Engineer: The binder covers a surface made mostly of beta strands on a nuclear transport factor 2 family protein from Luteococcus.

The target's sequence is: MTGLEQEGAGEQQELVELNRRIGEAESAADRDFFEALLCEQFVMQRPTGRLDDRAALLDGLATGAVRRTEQVKVQTFGERRAVVTCLVTKWQETEGGATGPGADAACFHNLRVFIRDGHAAPWRLLAWLNEPHPTR

The starting design, a 69-residue helical minibinder, is: MSEEEEEIERIIMMFLKFLLQIVQNKNPKIKDKAKKVIKVILEILKEEGGNGSEVVSSVIKKIEKYLKK

Backbone model:
């Protein structure tokens, strides 16, 4: 087979790593990271259903929560579109240094739409959908 | 239903809900900014759901009509 299939595997790993970094950057309130990542036309659906734009996400970044990203799955659509899904568990860090989520941790299905201008261009985040992970 | 099929169905349903919320949103800043988002998501839905249910096709047609206005 051709090298195109090998490039597809590298794109998958790149997007998996990027999506793990998103959770870390959110917890760190890393504004520079999101300013570089977000498209100007970015729209996000919060778990409440509220729609936020780029400025709302940037202005809302805050520290205090710890996040664990799991089950990252990537689907690409040509060279310039990708959809990534993952589960993110979010909880508050305690002063006691306890690690791991407590009983009140929240879990969310995340769906992120990435675009880029071409194979050599960086991925940008165009849309980010969150919904609560069903417990029952 | 396989695990992969369940994930694809979840993606489609999340997209449909999102698109409907955008078109119903009263904030004009969101509506104006969201046109590219809508177009890209519709392109993806047509590749994922082009062989899918009549419900998916019906929502896609409603959103395409919205974009033409």
């Amino acid at each position: 087979m051709t090298g195109l299939e090998q490039e597809g595997a590298g794109e998958q790993q790149e997007l998996v790593e990027l999506n793990r970094r998103i959770g870390e950057a959110e917890s760190a309130a890393d504004r520079d990271f999101f300013e570089a990542l977000l498209c100007e036309q970015f729209v996000m659906q919060r778990p409440t259903g509220r729609l936020d734009d780029r400025a709302a996400l940037l202005d809302g970044l805050a520290t205090g929560a710890v996040r664990r990203t799991e089950q990252v799955k990537v689907q690409t659509f040509g060279e310039r579109r990708a959809v990534v899904t993952c589960l993110v568990t979010k909880w508050q860090e305690t002063e006691g240094g306890a690690t791991g989520p407590g009983a009140d941790a929240a879990c969310f299905h995340n769906l992120r739409v990435f675009i880029r201008d071409g194979h050599a261009a960086p991925w940008r985040l165009l849309a980010w959908l969150n919904e609560p992970h069903p417990t029952r | 239903m396989s695990e992969e099929e369940e994930e694809i169905e979840r993606i489609i349903m999340m997209f449909l809900k999102f698109l409907l919320q955008i078109v119903q949103n009263k904030n004009p800043k969101i509506k104006d900014k969201a046109k590219k988002v809508i177009k890209v998501i519709l392109e993806i839905l047509k590749e994922e759901g082009g062989n899918g249910s009549e419900v998916v096709s019906s929502v896609i047609k409603k959103i395409e009509k919205y974009l033409k206005k």

Analyst: The binder's first two helices lie against those strands, covering a hydrophobic patch bordered by polar and charged residues. All structures and binding outcomes here are computed, and only experiments could confirm them. Each mutant is built from and compared with the best design so far, the reference.

Engineer: What does E7D do in the binder's first helix?

Analyst: It comes out level in the prediction. Glu7 rests against the target's Lys73 and Thr85 and hydrogen-bonds to Thr85. The shorter Asp7 trades that for a salt bridge with Lys73, apparently an even exchange, so Glu7 stays.

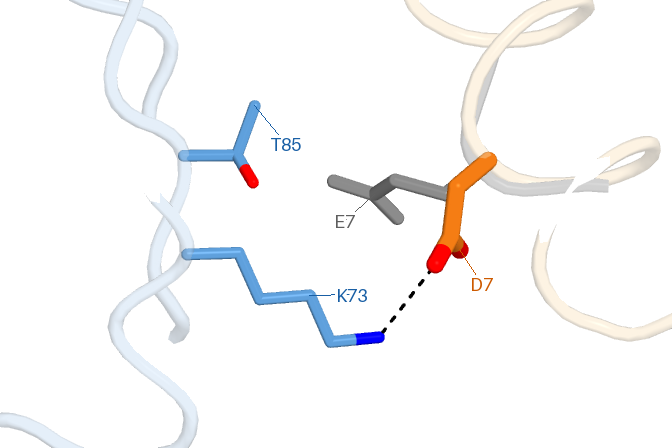
E7D is shown with the old side chain in gray, the new one in orange, and the target's Lys73 and Thr85 in blue. Dashes in these pictures mark polar contacts in a single prediction; the discussion ignores those that don't recur across predictions.

Engineer: And V37L, in the second helix?

Analyst: That mutant comes out behind in the prediction. Val37 fits against the target's Val43 and Leu126, whereas Leu37 meets Leu126 and Ala127. Binder Val40 gains target Ile115, but binder Phe15 and Ile44 both lose target Val83. The longer side chain may shift how both helices sit.

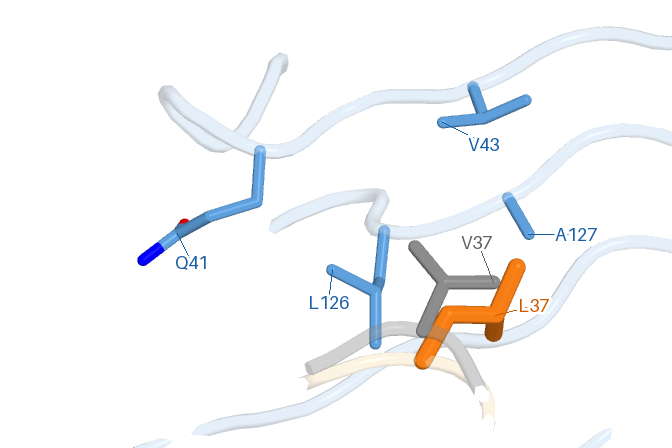
V37L is shown with target residues Gln41, Val43, Leu126 and Ala127.

Engineer: What about F18S together with V40Y?

Analyst: The prediction puts it far behind. In the reference, first-helix Phe18 spans the target's Val43, Gln45, Leu51, Ala127 and Leu129, while second-helix Val40 touches Arg81 and Leu126. The mutant cannot be placed reliably. Serine may leave a hydrophobic gap, or tyrosine may crowd the interface, but their effects cannot be separated.

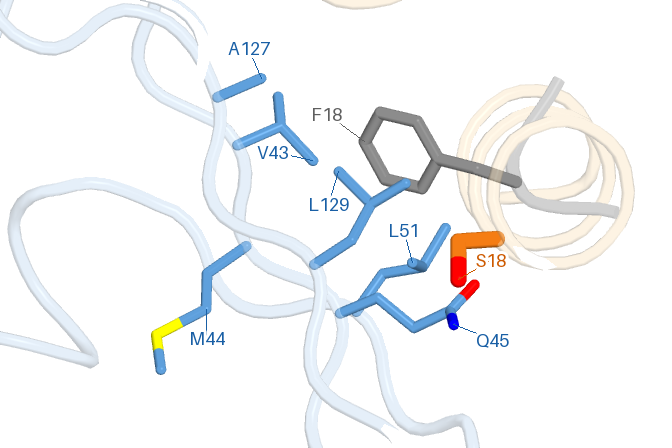
F18S is laid onto the reference pose near target Val43, Gln45, Leu51, Ala127 and Leu129.

Engineer: How does I11F with V37I fare?

Analyst: It falls behind in the prediction. First-helix Ile11 contacts the target's Val83, Thr85 and Leu111, and Phe11 loses Thr85. Ile37 keeps valine's partners. Binder Lys33 gains target Gln41, but Glu7 leaves Thr85 and Phe15 leaves Val83. Extra bulk at either position could be responsible.

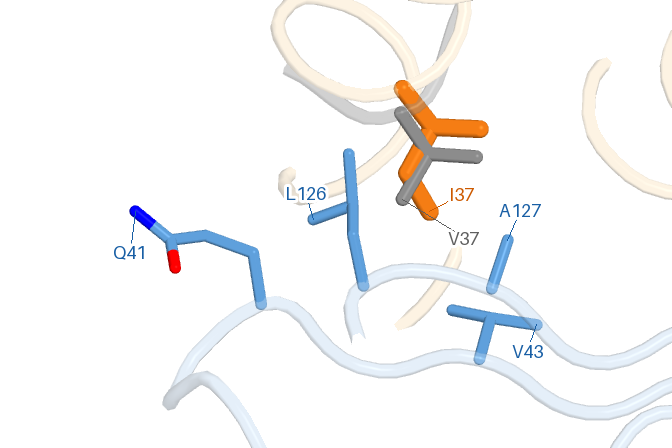
V37I appears beside target Gln41, Val43, Leu126 and Ala127.

Engineer: Suppose the edits are E3D and V40I.

Analyst: The predicted result is about even, so neither is kept. Position 3, in the first helix, has no lasting target contact either way. Ile40 retains the target's Arg81 and Leu126 and adds Ile115, suggesting room for a slightly larger side chain.

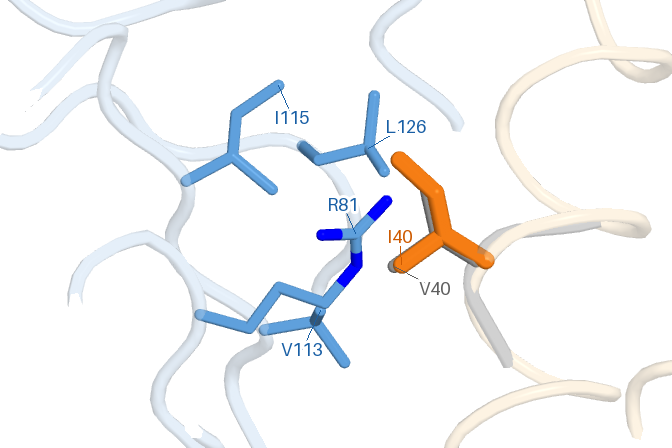
V40I is shown among target Arg81, Val113, Ile115 and Leu126.

Engineer: What happens with F15I?

Analyst: This one comes out behind in the prediction. Phe15 reaches from the first helix across the target's Val83, Leu111 and Val113, while Ile15 touches only Leu111. A shorter side chain that branches near the backbone seems to suit this hydrophobic stretch poorly.

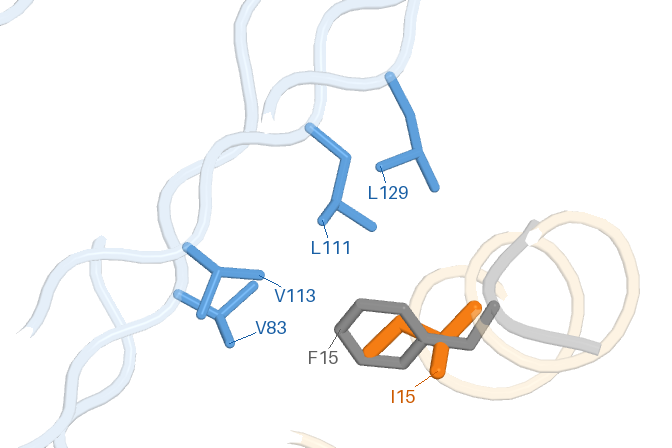
F15I is drawn with target Val83, Leu111, Val113 and Leu129.

Engineer: And I11L?

Analyst: It draws level in the prediction and is not carried forward. Leu11 keeps the target's Leu111 but gives up Val83 and Thr85, and binder Glu7 also loses Thr85. Those contacts appear dispensable.

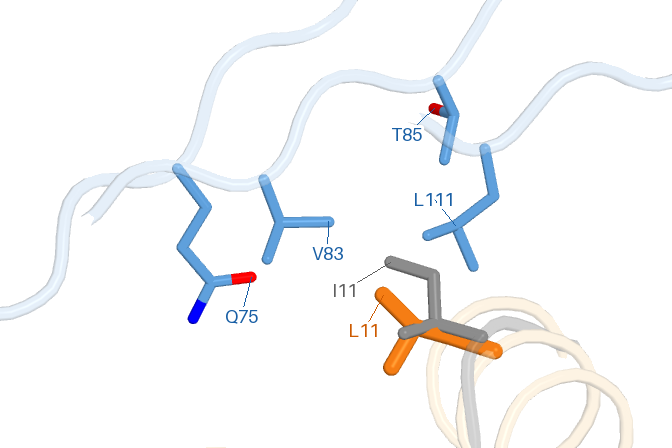
I11L is shown near target Gln75, Val83, Thr85 and Leu111.

Engineer: What do E43I and I44N do in the second helix?

Analyst: Together they land far behind in the prediction. The reference's Glu43 forms a salt bridge with target Arg81, and Ile44 nestles against target Phe77 and Val83. No dependable binding arrangement emerges for the mutant. Removing the charge pair, making a hydrophobic contact polar, or both could explain it.

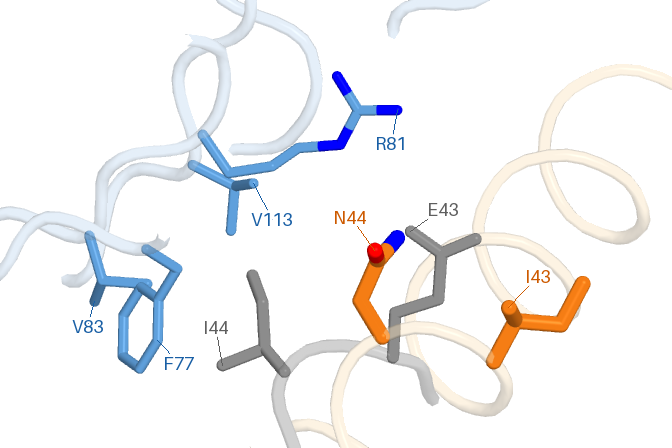
I44N and E43I are laid onto the reference pose beside target Phe77, Arg81, Val83 and Val113.

Engineer: How about R10H, in the first helix?

Analyst: The prediction is essentially unchanged, and Arg10 stays. His10 lies against the target's His109, as arginine does, and adds a hydrogen bond to Glu131. Binder Lys29 also gains a salt bridge with target Asp53. Such polar contacts may earn little because water competes for them.

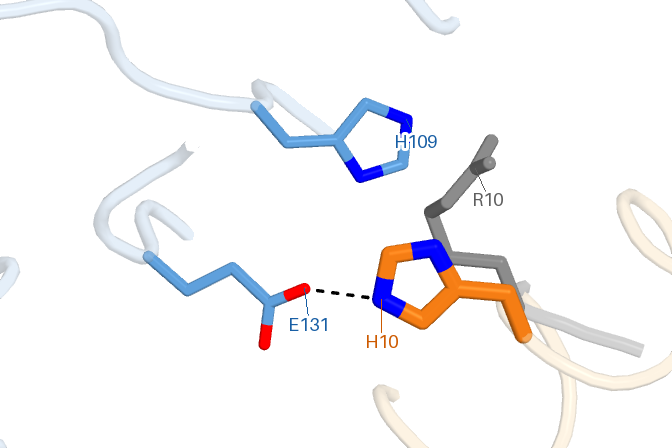
R10H appears with target His109 and Glu131.

Engineer: What if V37I is paired with I44R?

Analyst: That mutant comes out far behind in the prediction. Its placement is too uncertain to describe contacts. Arginine puts a charge where Ile44 meets the target's hydrophobic Phe77 and Val83, a plausible cause, although neither edit is tested alone.

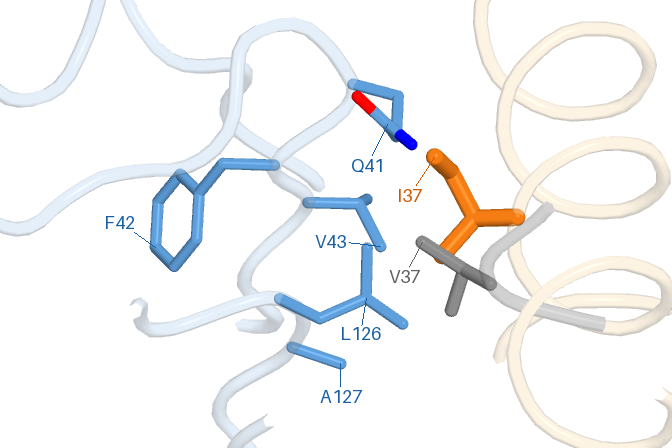
V37I is drawn with target Gln41, Phe42, Val43, Leu126 and Ala127.

Engineer: What does I11N do?

Analyst: It comes out ahead in the prediction and becomes the reference. Asn11 keeps only target Leu111 among isoleucine's partners. Binder Glu7 exchanges target Thr85 for a salt bridge with Lys73, and binder Phe15 gains target Leu129. Leu11 sheds the same contacts without benefit, so the gain may come from how the neighbors settle around asparagine.

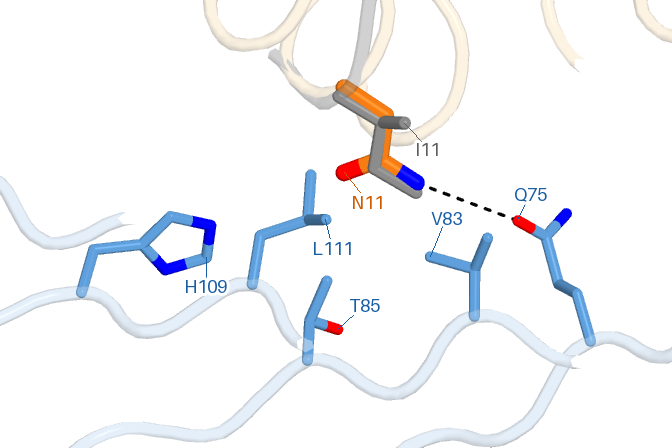
I11N is shown with target Gln75, Val83, Thr85, His109 and Leu111.

Engineer: With Asn11 in place, how does K36F compare?

Analyst: It ties in the prediction, so Lys36 stays. On the second helix, lysine touches the target's Gln41, and phenylalanine adds Ile115 and Leu126. Meanwhile binder Val37 gains target Gln41 and loses Val43. The broader contact brings no evident advantage.

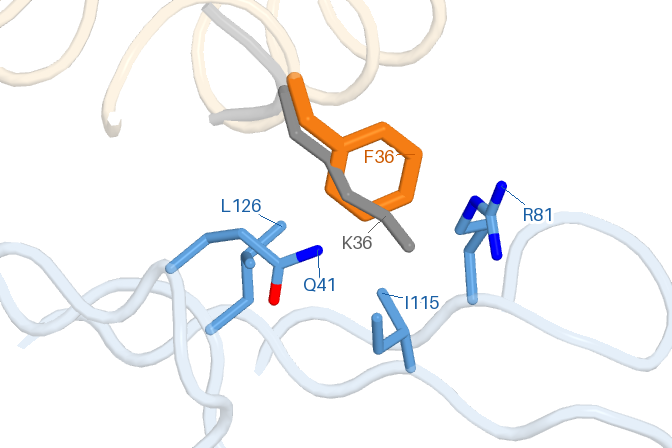
K36F appears among target Gln41, Arg81, Ile115 and Leu126.

Engineer: And E7L?

Analyst: The prediction has it about even, and it is not kept. Leu7 touches the target's Lys73 and Thr85 but cannot form glutamate's salt bridge with Lys73. A new bridge from binder Arg10 to target Glu131 may help compensate.

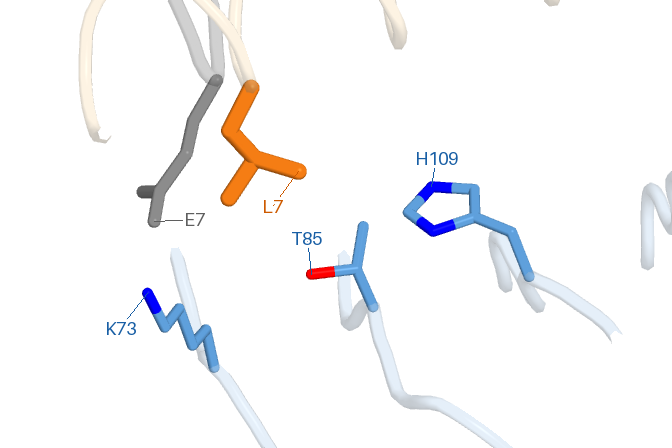
E7L is shown beside target Lys73, Thr85 and His109.

Engineer: What about F15M?

Analyst: It holds level in the prediction, leaving Phe15 in place. Met15 keeps the target's Leu111 and loses Val83, Val113 and Leu129. Binder Ile41 now reaches Val113 and binder Gln21 hydrogen-bonds to target Gln45, while binder Asn25 leaves target Leu51. Ile15 also touches only Leu111, so direct contacts do not explain the difference. Flexible methionine may let its neighbors compensate, though this reference also carries Asn11.

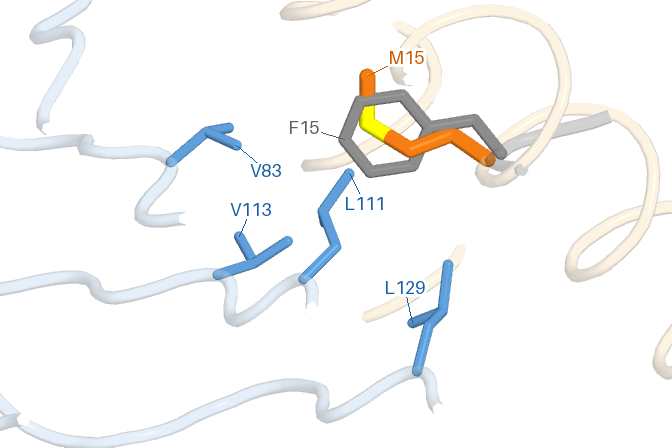
F15M is drawn with target Val83, Leu111, Val113 and Leu129.

Engineer: How do Q21R and E48L fare together?

Analyst: The pair comes out ahead in the prediction, and both join Asn11 in the reference. Gln21, late in the first helix, touches the target's Leu51. Arg21 extends across Gln45, Gly49 and Leu51 and hydrogen-bonds to Gln45. On the second helix, Leu48 meets target Phe77 as glutamate does, but offers the ring a nonpolar partner. Either edit, or both, could supply the gain.

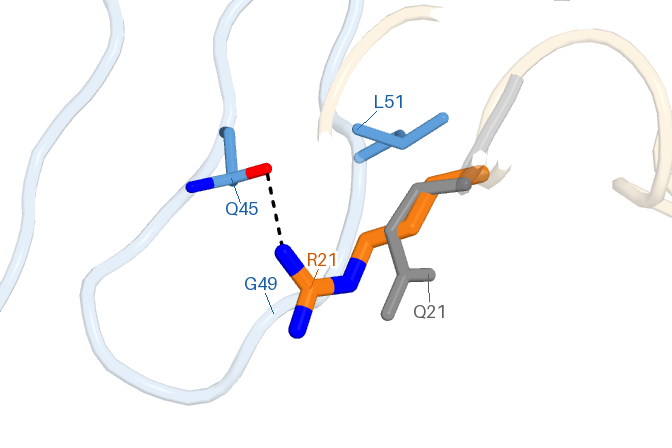
Q21R is shown with target Gln45, Gly49 and Leu51.

Engineer: What comes of M13D with V37T?

Analyst: The predicted standing is about the same, so neither is adopted. First-helix position 13 has no persistent target contact before or after. Thr37 keeps the target's Leu126, loses Val43 and hydrogen-bonds to the backbone of Gln41. Threonine is shaped much like valine, which may be why it is tolerated.

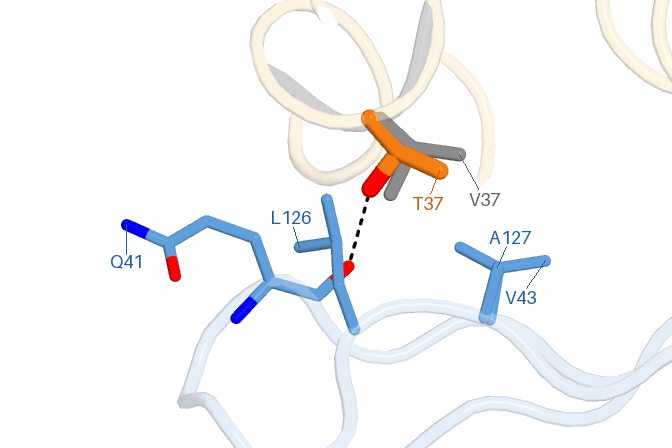
V37T appears near target Gln41, Val43, Leu126 and Ala127.

Engineer: What does K36F do in this reference?

Analyst: Again it comes out level in the prediction and is left out. Phe36 adds the target's Ile115 and Leu126 to lysine's Gln41 contact, and binder Val37 gains Gln41. This time Val37 keeps target Val43, so losing that contact is unlikely to explain the earlier tie.

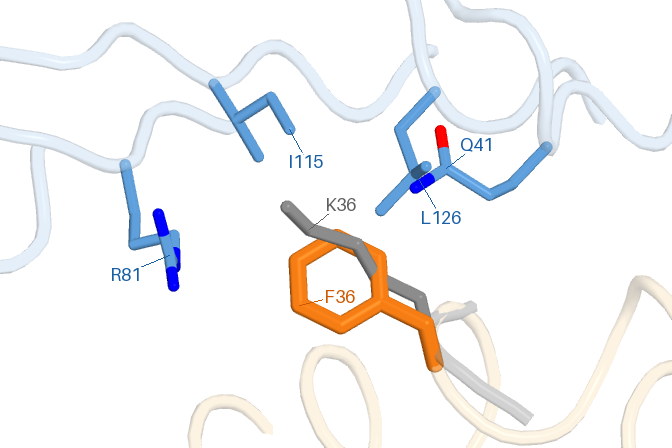
K36F is shown with target Gln41, Arg81, Ile115 and Leu126.

Engineer: And K33R combined with V37T?

Analyst: That is neither ahead nor behind in the prediction, and the reference stands. On the second helix, Arg33 preserves lysine's positive charge and its salt bridge with target Asp53. Thr37 again trades target Val43 for the Gln41 backbone bond, while binder Val40 loses target Arg81.

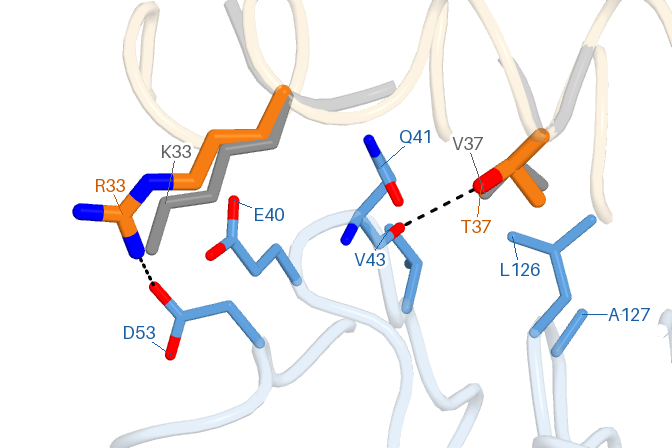
V37T and K33R are drawn with target Gln41, Val43, Asp53 and Leu126.

Engineer: What about S57A, in the third helix?

Analyst: The prediction shows no real change, so Ser57 stays. Neither serine nor alanine makes sustained contact with the target, which fits that result.

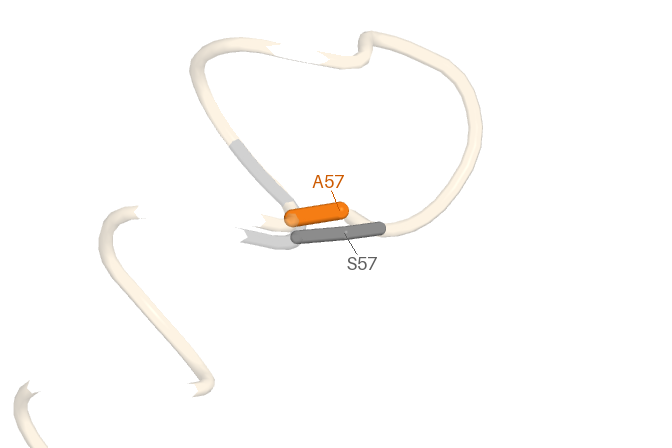
S57A is shown with no target residue close enough to draw.

Engineer: Which design is best overall?

Analyst: The one carrying I11N, Q21R and E48L, which comes out ahead of the start in the prediction and has a confidently modelled interface.

Its sequence is: MSEEEEEIERNIMMFLKFLLRIVQNKNPKIKDKAKKVIKVILEILKELGGNGSEVVSSVIKKIEKYLKK

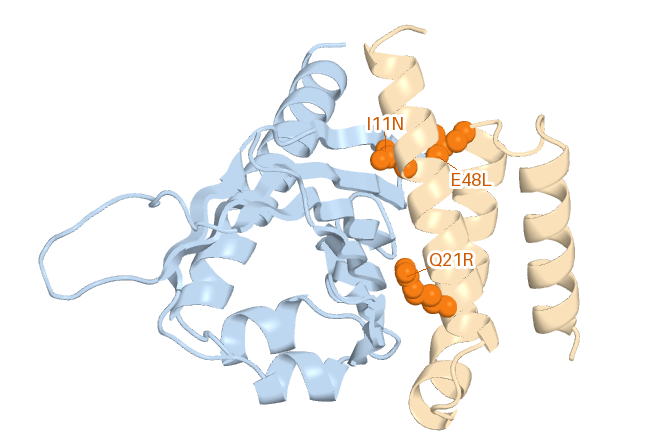
The whole final complex shows the target in pale blue and the binder in pale orange, with the I11N, Q21R and E48L side chains as orange spheres.

Engineer: What does this target want from a binder?

Analyst: The predictions favor a hydrophobic core of binder Met14, Phe15, Phe18, Val37, Val40 and Ile44, covering the target's Val43, Phe77, Val83, Leu111, Leu126 and Leu129. Position 15 suits phenylalanine or methionine, 37 a compact valine or threonine, and 40 valine or isoleucine. Around that core, they favor binder Asn11 and the pairing of Arg21 with Leu48. Binder Lys17, Lys33 and Glu43 supply opposite charges to target Glu131, Asp53 and Arg81, though no mutant isolates their worth. Positions 7, 10 and 36 tolerate the substitutions tried, and extra contacts alone need not improve predicted binding.

The predictions argue against Ile15, Leu37, and Phe11 combined with Ile37. The largest setbacks come when Phe18 or Ile44 turns polar or charged, always alongside another edit, so keeping both hydrophobic is the cautious choice.